Engineer: The target is the MTTase N-terminal domain of tRNA-2-methylthio-N(6)-dimethylallyladenosine synthase from Syntrophobacter fumaroxidans: RYLYVRTFGCQMNEYDSQRALRLLCAVGYRPTSDIADADVIFLNTCSVRDKAEQKVYSFLGRLRRLKAHRPWLKIVVAGCVAQQLGDGLLKRFEHVDLVVGTRGIGSIASLLEEVER

The starting antibody Fv, numbered sequentially along each chain, is: VH: QVQLQQSGPRLVRPSQTLSLTCAISGDSVSNLGSSWSWIRQSPSRGLEWLGRTTAVLPGENDYAVSVKSRITVNPDTSRNQFTLQLNSVTPEDTALYYCARLHRANPERPRRYFDYWGQGTLVTVSS VL: QSALTQPASVSGSPGQSITISCTGTSSDIGLGYAVNWYQQHPDKAPKVLLYEDSKRASGVSSRFSGSKSGNTASLTISGLQAEDQADYHCSSDPFTNEIVFGGGTKLTVL

Folding the sequences together gives this model.
Amino acid sequence: RYLYVRTFGCQMNEYDSQRALRLLCAVGYRPTSDIADADVIFLNTCSVRDKAEQKVYSFLGRLRRLKAHRPWLKIVVAGCVAQQLGDGLLKRFEHVDLVVGTRGIGSIASLLEEVER
Amino acid sequence: QVQLQQSGPRLVRPSQTLSLTCAISGDSVSNLGSSWSWIRQSPSRGLEWLGRTTAVLPGENDYAVSVKSRITVNPDTSRNQFTLQLNSVTPEDTALYYCARLHRANPERPRRYFDYWGQGTLVTVSS
Amino acid sequence: QSALTQPASVSGSPGQSITISCTGTSSDIGLGYAVNWYQQHPDKAPKVLLYEDSKRASGVSSRFSGSKSGNTASLTISGLQAEDQADYHCSSDPFTNEIVFGGGTKLTVL
């Protein structure tokens, strides 16, 4: 099962993204740099200026078509935007499967397993 | 059988735009299982991946940090090809340029390597 | 973004085994990103030998084998032959979702 990670924002987001990647790889995921191979897409976001949030929303919007062709695909949104909006993200972007706040990164493997049930 | 055929100028002046084309036969630039890259080679830097385009996420190209301010890779579905545009070139952009396919044969057994390469185009940047 | 380190050159005699290393970082090879190996003869495009660390591409001799441990991948060529004289390149992915190549290794068969 392949994991694609995209990080929007600062150095602290990159640290959290690598941590999430290591935790998921420890339970059997393999990383990919090509979104065409992904079975799970992990987006790590930062609460910054409105322009940066629009890039995240635009990217999320484009993932809708990808998931339509690949119904097994799981989309995870994490980071500050996920922390601020919580379940509101799931209402705006119905193709998103899991929203993880900054404090939830350490539980990413168990949370993703719950989603796949 | 997949074949990549390159075309474009061999000499480009500094500050101009380097433009190359890669025509595809035996596959489609729109194939969701493939991505399409430009790679260059020089004695000083070896092989250097420049960027890619992929049909699964149109408009979301990946570019190498070293060139991302100057590069555009565009698919052309009607002609079944993709192009490289590299702006504001300098003599350091002199290299042998390749296009290449990264292909996944099926979801269960991905083969993620550059399996087909163009013939190469030696581009010289000088006045 | 990380660079992959390969020896600039290696040499061996026909029939010997040689190994070429490819060392990355904890943010590419060390994170588990796949390593591919390419062979390039003069005036030719590179040709894949190994993918996903150790899997041989179609038509590649069993004399070519690969392994990966920690931040380092290795290509081993056993039963060295004159036609193995070429440049060898490794590739992997940094965390930033780019693709990077090693500097390349020139193999000379004595």

Analyst: All structures and binding outcomes here are computed, not measured.

Engineer: How would you describe the impact of heavy P58K, heavy E108R and light D93S on binding?

Analyst: Strongly positive, by prediction, so this variant becomes the parent. Light Ser93 keeps aspartate's hydrogen bond to target Ser33 with less bulk and no charge, which may suit that spot. Heavy Lys58 only grazes the target and heavy Arg108 makes no lasting contact, but no substitution can be credited alone.

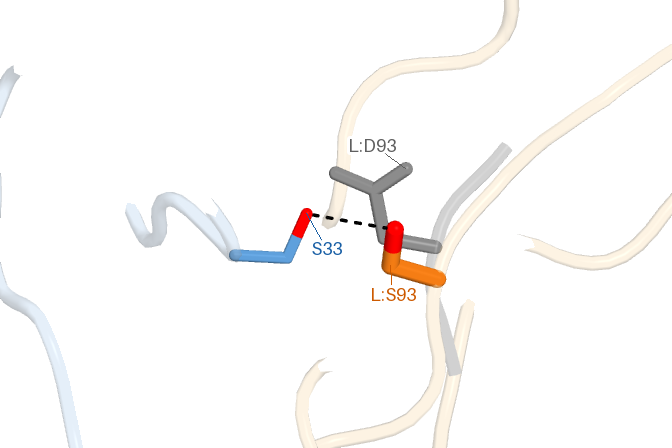
Light D93S beside target Ser33, with the old side chain gray, the new orange and the target blue. Only one of the repeated predictions is pictured each time, with dashes for its possible hydrogen bonds; a bond that most other predictions lack is treated as absent in the text.

Engineer: Is heavy L57Y with light Y33K an upgrade?

Analyst: No, a large predicted downgrade, with no reliable pose. In the parent, heavy Leu57 rests against target Ile35, Phe59 and Arg62, and light Tyr33 covers target Leu21, Pro31, Thr32 and Ser33. Added bulk at the first site or charge at the second may spoil the fit.

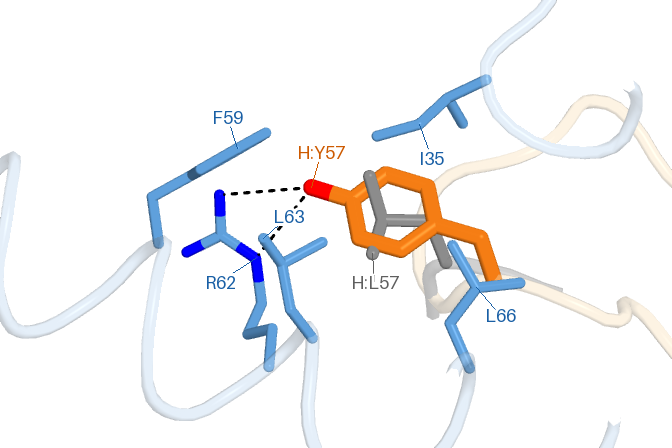
Heavy L57Y with target Ile35, Phe59 and Arg62.

Engineer: Would heavy T54L, heavy N106D and light P94N disrupt binding?

Analyst: No, they enhance predicted binding and are carried forward. Heavy Leu54 merely brushes the target, as threonine does, and the other two make no stable contact. Heavy Leu57 gains packing against target Leu63, but the contacts explain little else.

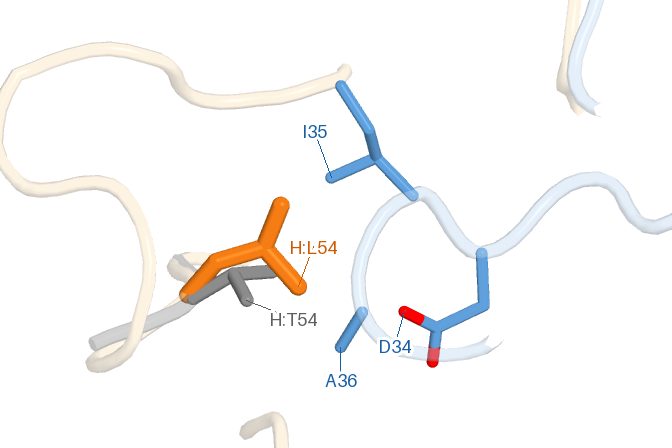
Heavy T54L with target Asp34, Ile35 and Ala36.

Engineer: What is the impact of heavy L57I with light L31F and Y33L?

Analyst: Very negative, the predictions suggest, and the binding pose is uncertain. The parent's light Leu31 lies against Gln18, Leu21 and Arg22 on a target helix. All three substitutions reshape packing side chains, so hydrophobicity alone seems insufficient.

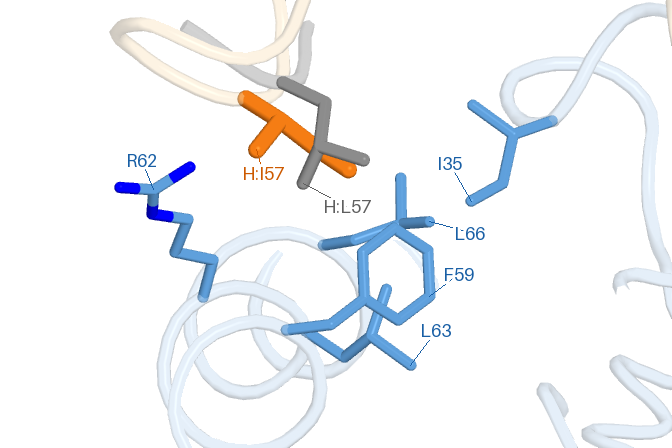
Heavy L57I with target Ile35, Phe59, Arg62 and Leu63.

Engineer: Are heavy L54I, heavy R104W and light N97T an upgrade?

Analyst: No, a predicted downgrade. Heavy Trp104 trades arginine's salt bridge to target Asp37 for packing against target Ala36 and His69. Light Thr97 still touches target Tyr4 but loses asparagine's hydrogen bonds to it and to the target's Val5 backbone. Either polar loss could matter, while heavy position 54 stays peripheral.

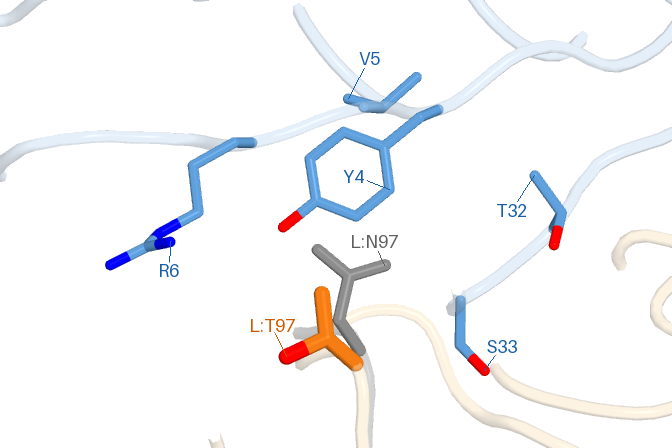
Light N97T with target Tyr4, Val5 and Ser33.

Engineer: Would heavy G59W with light S93N disrupt binding?

Analyst: Yes, modelled binding weakens. Heavy Gly59's backbone hydrogen bond to target Arg62 disappears, perhaps because the loop needs glycine's flexibility. Light Asn93 keeps the bond to target Ser33 while adding bulk there.

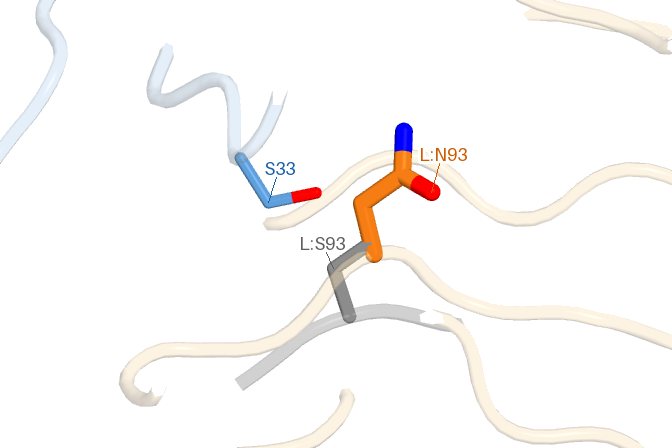
Light S93N with target Ser33.

Engineer: How do light S27A, G32A and F95N affect binding?

Analyst: Very negatively, by prediction, leaving no trustworthy pose. Light Ser27 and Gly32 only skim the target in the parent, whereas light Phe95 lies against target Glu14 and Gln18. Losing that ring is a plausible cause.

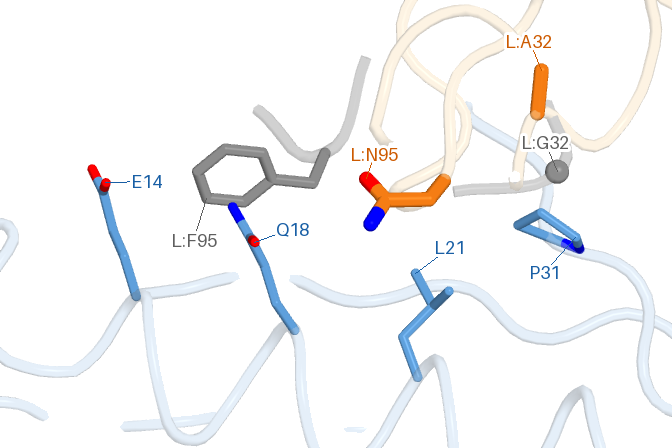
Light F95N and G32A, laid onto the parent's pose, with target Glu14, Gln18, Leu21 and Pro31.

Engineer: Are heavy E60Q and L102R an upgrade?

Analyst: Yes, a predicted upgrade, and the new parent. Heavy Gln60 gives up salt bridges to target Arg6 and Arg62 yet keeps packing against target Phe59 and Arg62. Heavy Arg102 has no persistent contact, where leucine grazes target Asp34. The bridges appear dispensable, though the contacts don't explain the gain.

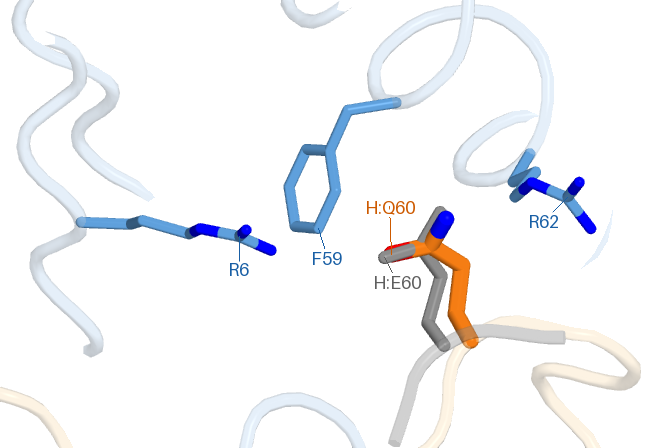
Heavy E60Q with target Arg6, Phe59 and Arg62.

Engineer: Would heavy R111Y with light S93L and I99T disrupt binding?

Analyst: Yes, severely, in the prediction. Heavy Arg111 forms salt bridges with target Asp34 and Asp37, which neutral tyrosine cannot replace. Light Leu93 touches target Ser33 without serine's hydrogen bond, and light position 99 loses only a marginal contact. The missing polar partners probably matter most.

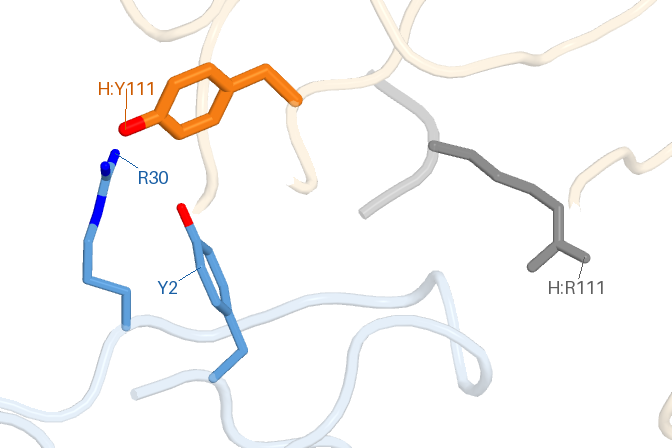
Heavy R111Y, with the parent laid onto the new pose, near target Tyr2 and Arg30.

Engineer: How would you describe the impact of light L31W, G32A and N97D?

Analyst: Strongly negative, as modelled. Light Trp31 meets the same helix residues as leucine, and light Ala32 remains marginal. Light Asp97 loses the bond to the target's Val5 backbone, possibly because it lacks asparagine's amide donor. Nearby, light Phe95 loses contact with target Val5 and Glu14.

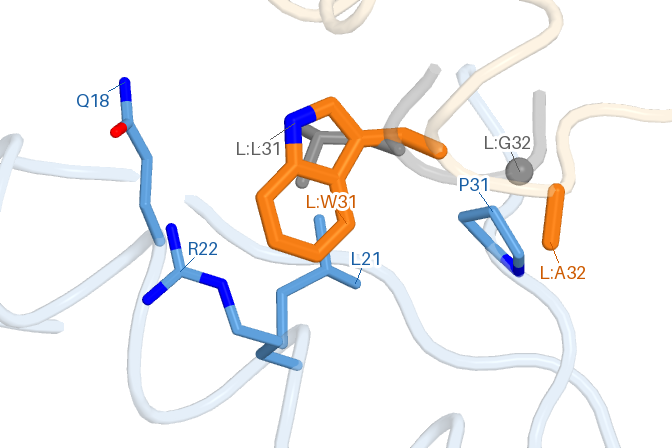
Light L31W and G32A with target Gln18, Leu21, Arg22 and Pro31.

Engineer: Is heavy P110V with light Y33V and F95Y an upgrade?

Analyst: No, a steep predicted downgrade, without a dependable pose. In the parent, heavy Pro110 sits against target Tyr2 and Asp37, and light Phe95 nestles among target Val5, Glu14, Ser17, Gln18 and Leu21. An added hydroxyl may not fit that niche, but light Tyr33's ring is also gone.

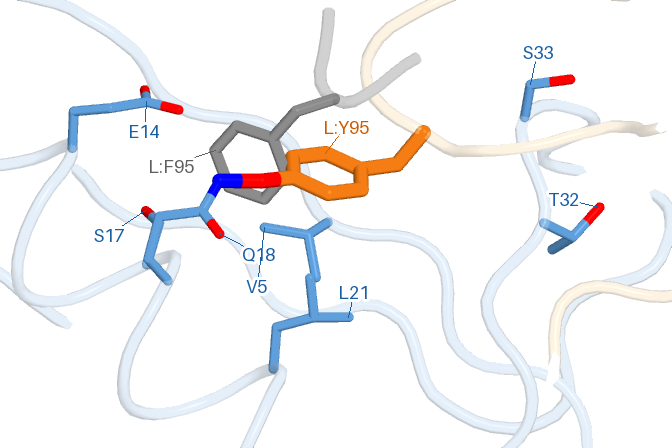
Light F95Y with target Val5, Glu14, Ser17, Gln18 and Leu21.

Engineer: Would light S27A and Y33T disrupt binding?

Analyst: Yes, predicted binding falls sharply. Light Thr33 reaches only target Pro31, whereas tyrosine also covers target Leu21 and Thr32. Since light Ser27 hardly meets target Gln18, the lost aromatic surface is the likelier cause.

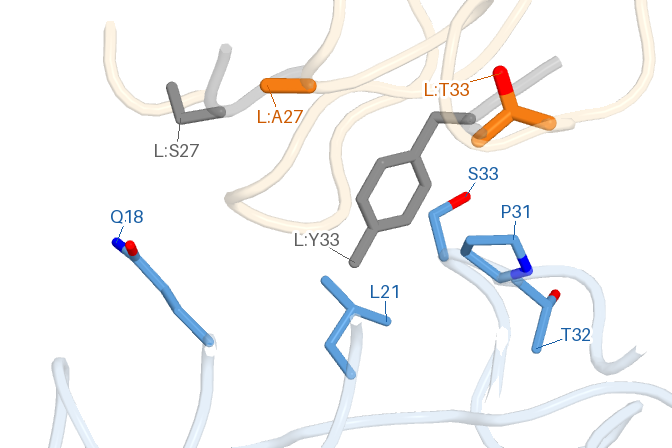
Light Y33T and S27A with target Gln18, Leu21, Pro31 and Thr32.

Engineer: What impact does heavy Q60G have with light F95Y and N97Y?

Analyst: A very negative one, by prediction. Heavy Gly60 loses the packing against target Phe59 and Arg62, and light Tyr95 only skims the helix that phenylalanine fits against. Light Tyr97 bonds to the target backbone at Thr7 instead of Val5. Each could contribute.

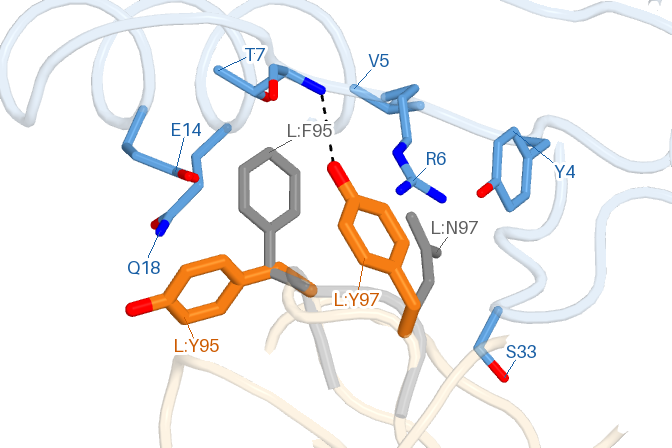
Light N97Y and F95Y with target Tyr4, Val5, Thr7, Glu14 and Gln18.

Engineer: Is heavy R108H with light N97S an upgrade?

Analyst: No, a computed downgrade. Heavy His108 preserves the contact arginine makes with target Trp72 in this parent. Light Ser97 still bonds to target Tyr4 but loses its packing and the target Val5 backbone bond, suggesting serine is too short.

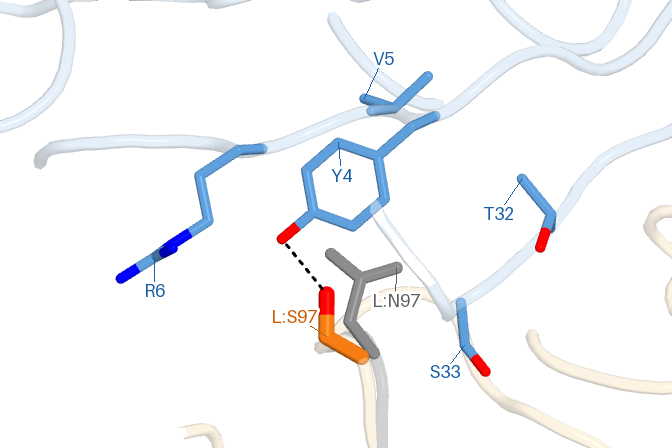
Light N97S with target Tyr4, Val5 and Ser33.

Engineer: Would heavy Q60E, heavy A105E and light S93D disrupt binding?

Analyst: Yes, binding is expected to weaken. Heavy Glu60 regains a salt bridge to target Arg62, light Asp93 adds a bond to the target's Ser33 backbone, and heavy Glu105 finds no steady partner. Those contacts don't explain the decline, but extra negative charge may be unfavorable.

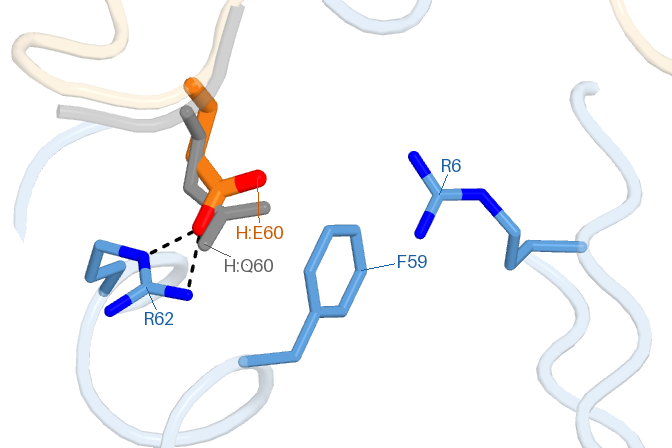
Heavy Q60E with target Arg6, Phe59 and Arg62.

Engineer: How does heavy L54P with light G32M and Y33T affect binding?

Analyst: Very negatively, the predictions say, with no convincing pose. Heavy Leu54 and light Gly32 are peripheral in the parent. Removing light Tyr33's ring is again suspect, though proline or methionine could also distort the loops.

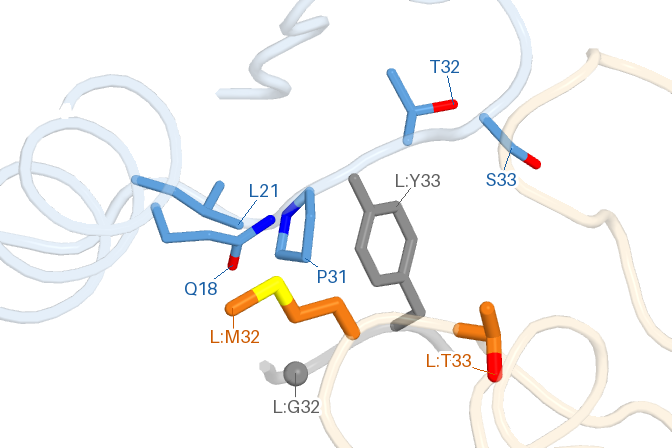
Light G32M and Y33T with target Leu21, Pro31 and Thr32.

Engineer: Which design comes out best?

Analyst: The parent carrying heavy T54L, P58K, E60Q, L102R, N106D and E108R with light D93S and P94N. It is predicted to bind far better than the start, with a confidently modelled interface: VH: QVQLQQSGPRLVRPSQTLSLTCAISGDSVSNLGSSWSWIRQSPSRGLEWLGRTLAVLKGQNDYAVSVKSRITVNPDTSRNQFTLQLNSVTPEDTALYYCARRHRADPRRPRRYFDYWGQGTLVTVSS VL: QSALTQPASVSGSPGQSITISCTGTSSDIGLGYAVNWYQQHPDKAPKVLLYEDSKRASGVSSRFSGSKSGNTASLTISGLQAEDQADYHCSSSNFTNEIVFGGGTKLTVL

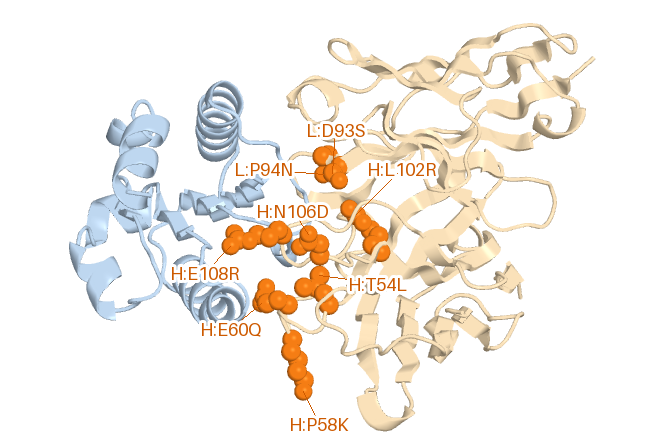
The final complex, with the target pale blue, the binder pale orange and substituted side chains as orange spheres.

Engineer: What does this target want from a binder?

Analyst: The predictions favor light Tyr33 across target Leu21, Pro31 and Thr32, light Phe95 between target Val5 and the neighboring helix, and light Asn97 bonding to the target's Val5 backbone. They also favor small, neutral light Ser93 beside target Ser33, and heavy Arg104 and Arg111 facing the acidic patch of target Asp34 and Asp37. Near target Arg62, flexible heavy Gly59 and neutral heavy Gln60 are preferred. Heavy Leu57 and light Leu31 supply aliphatic packing, though their variants always alter another key contact too.

Because substitutions come in groups, these preferences are inferences. The predictions argue against shrinking light Tyr33, making light Phe95 more polar, replacing light Asn97, removing the bridging arginines, or adding several acidic residues together.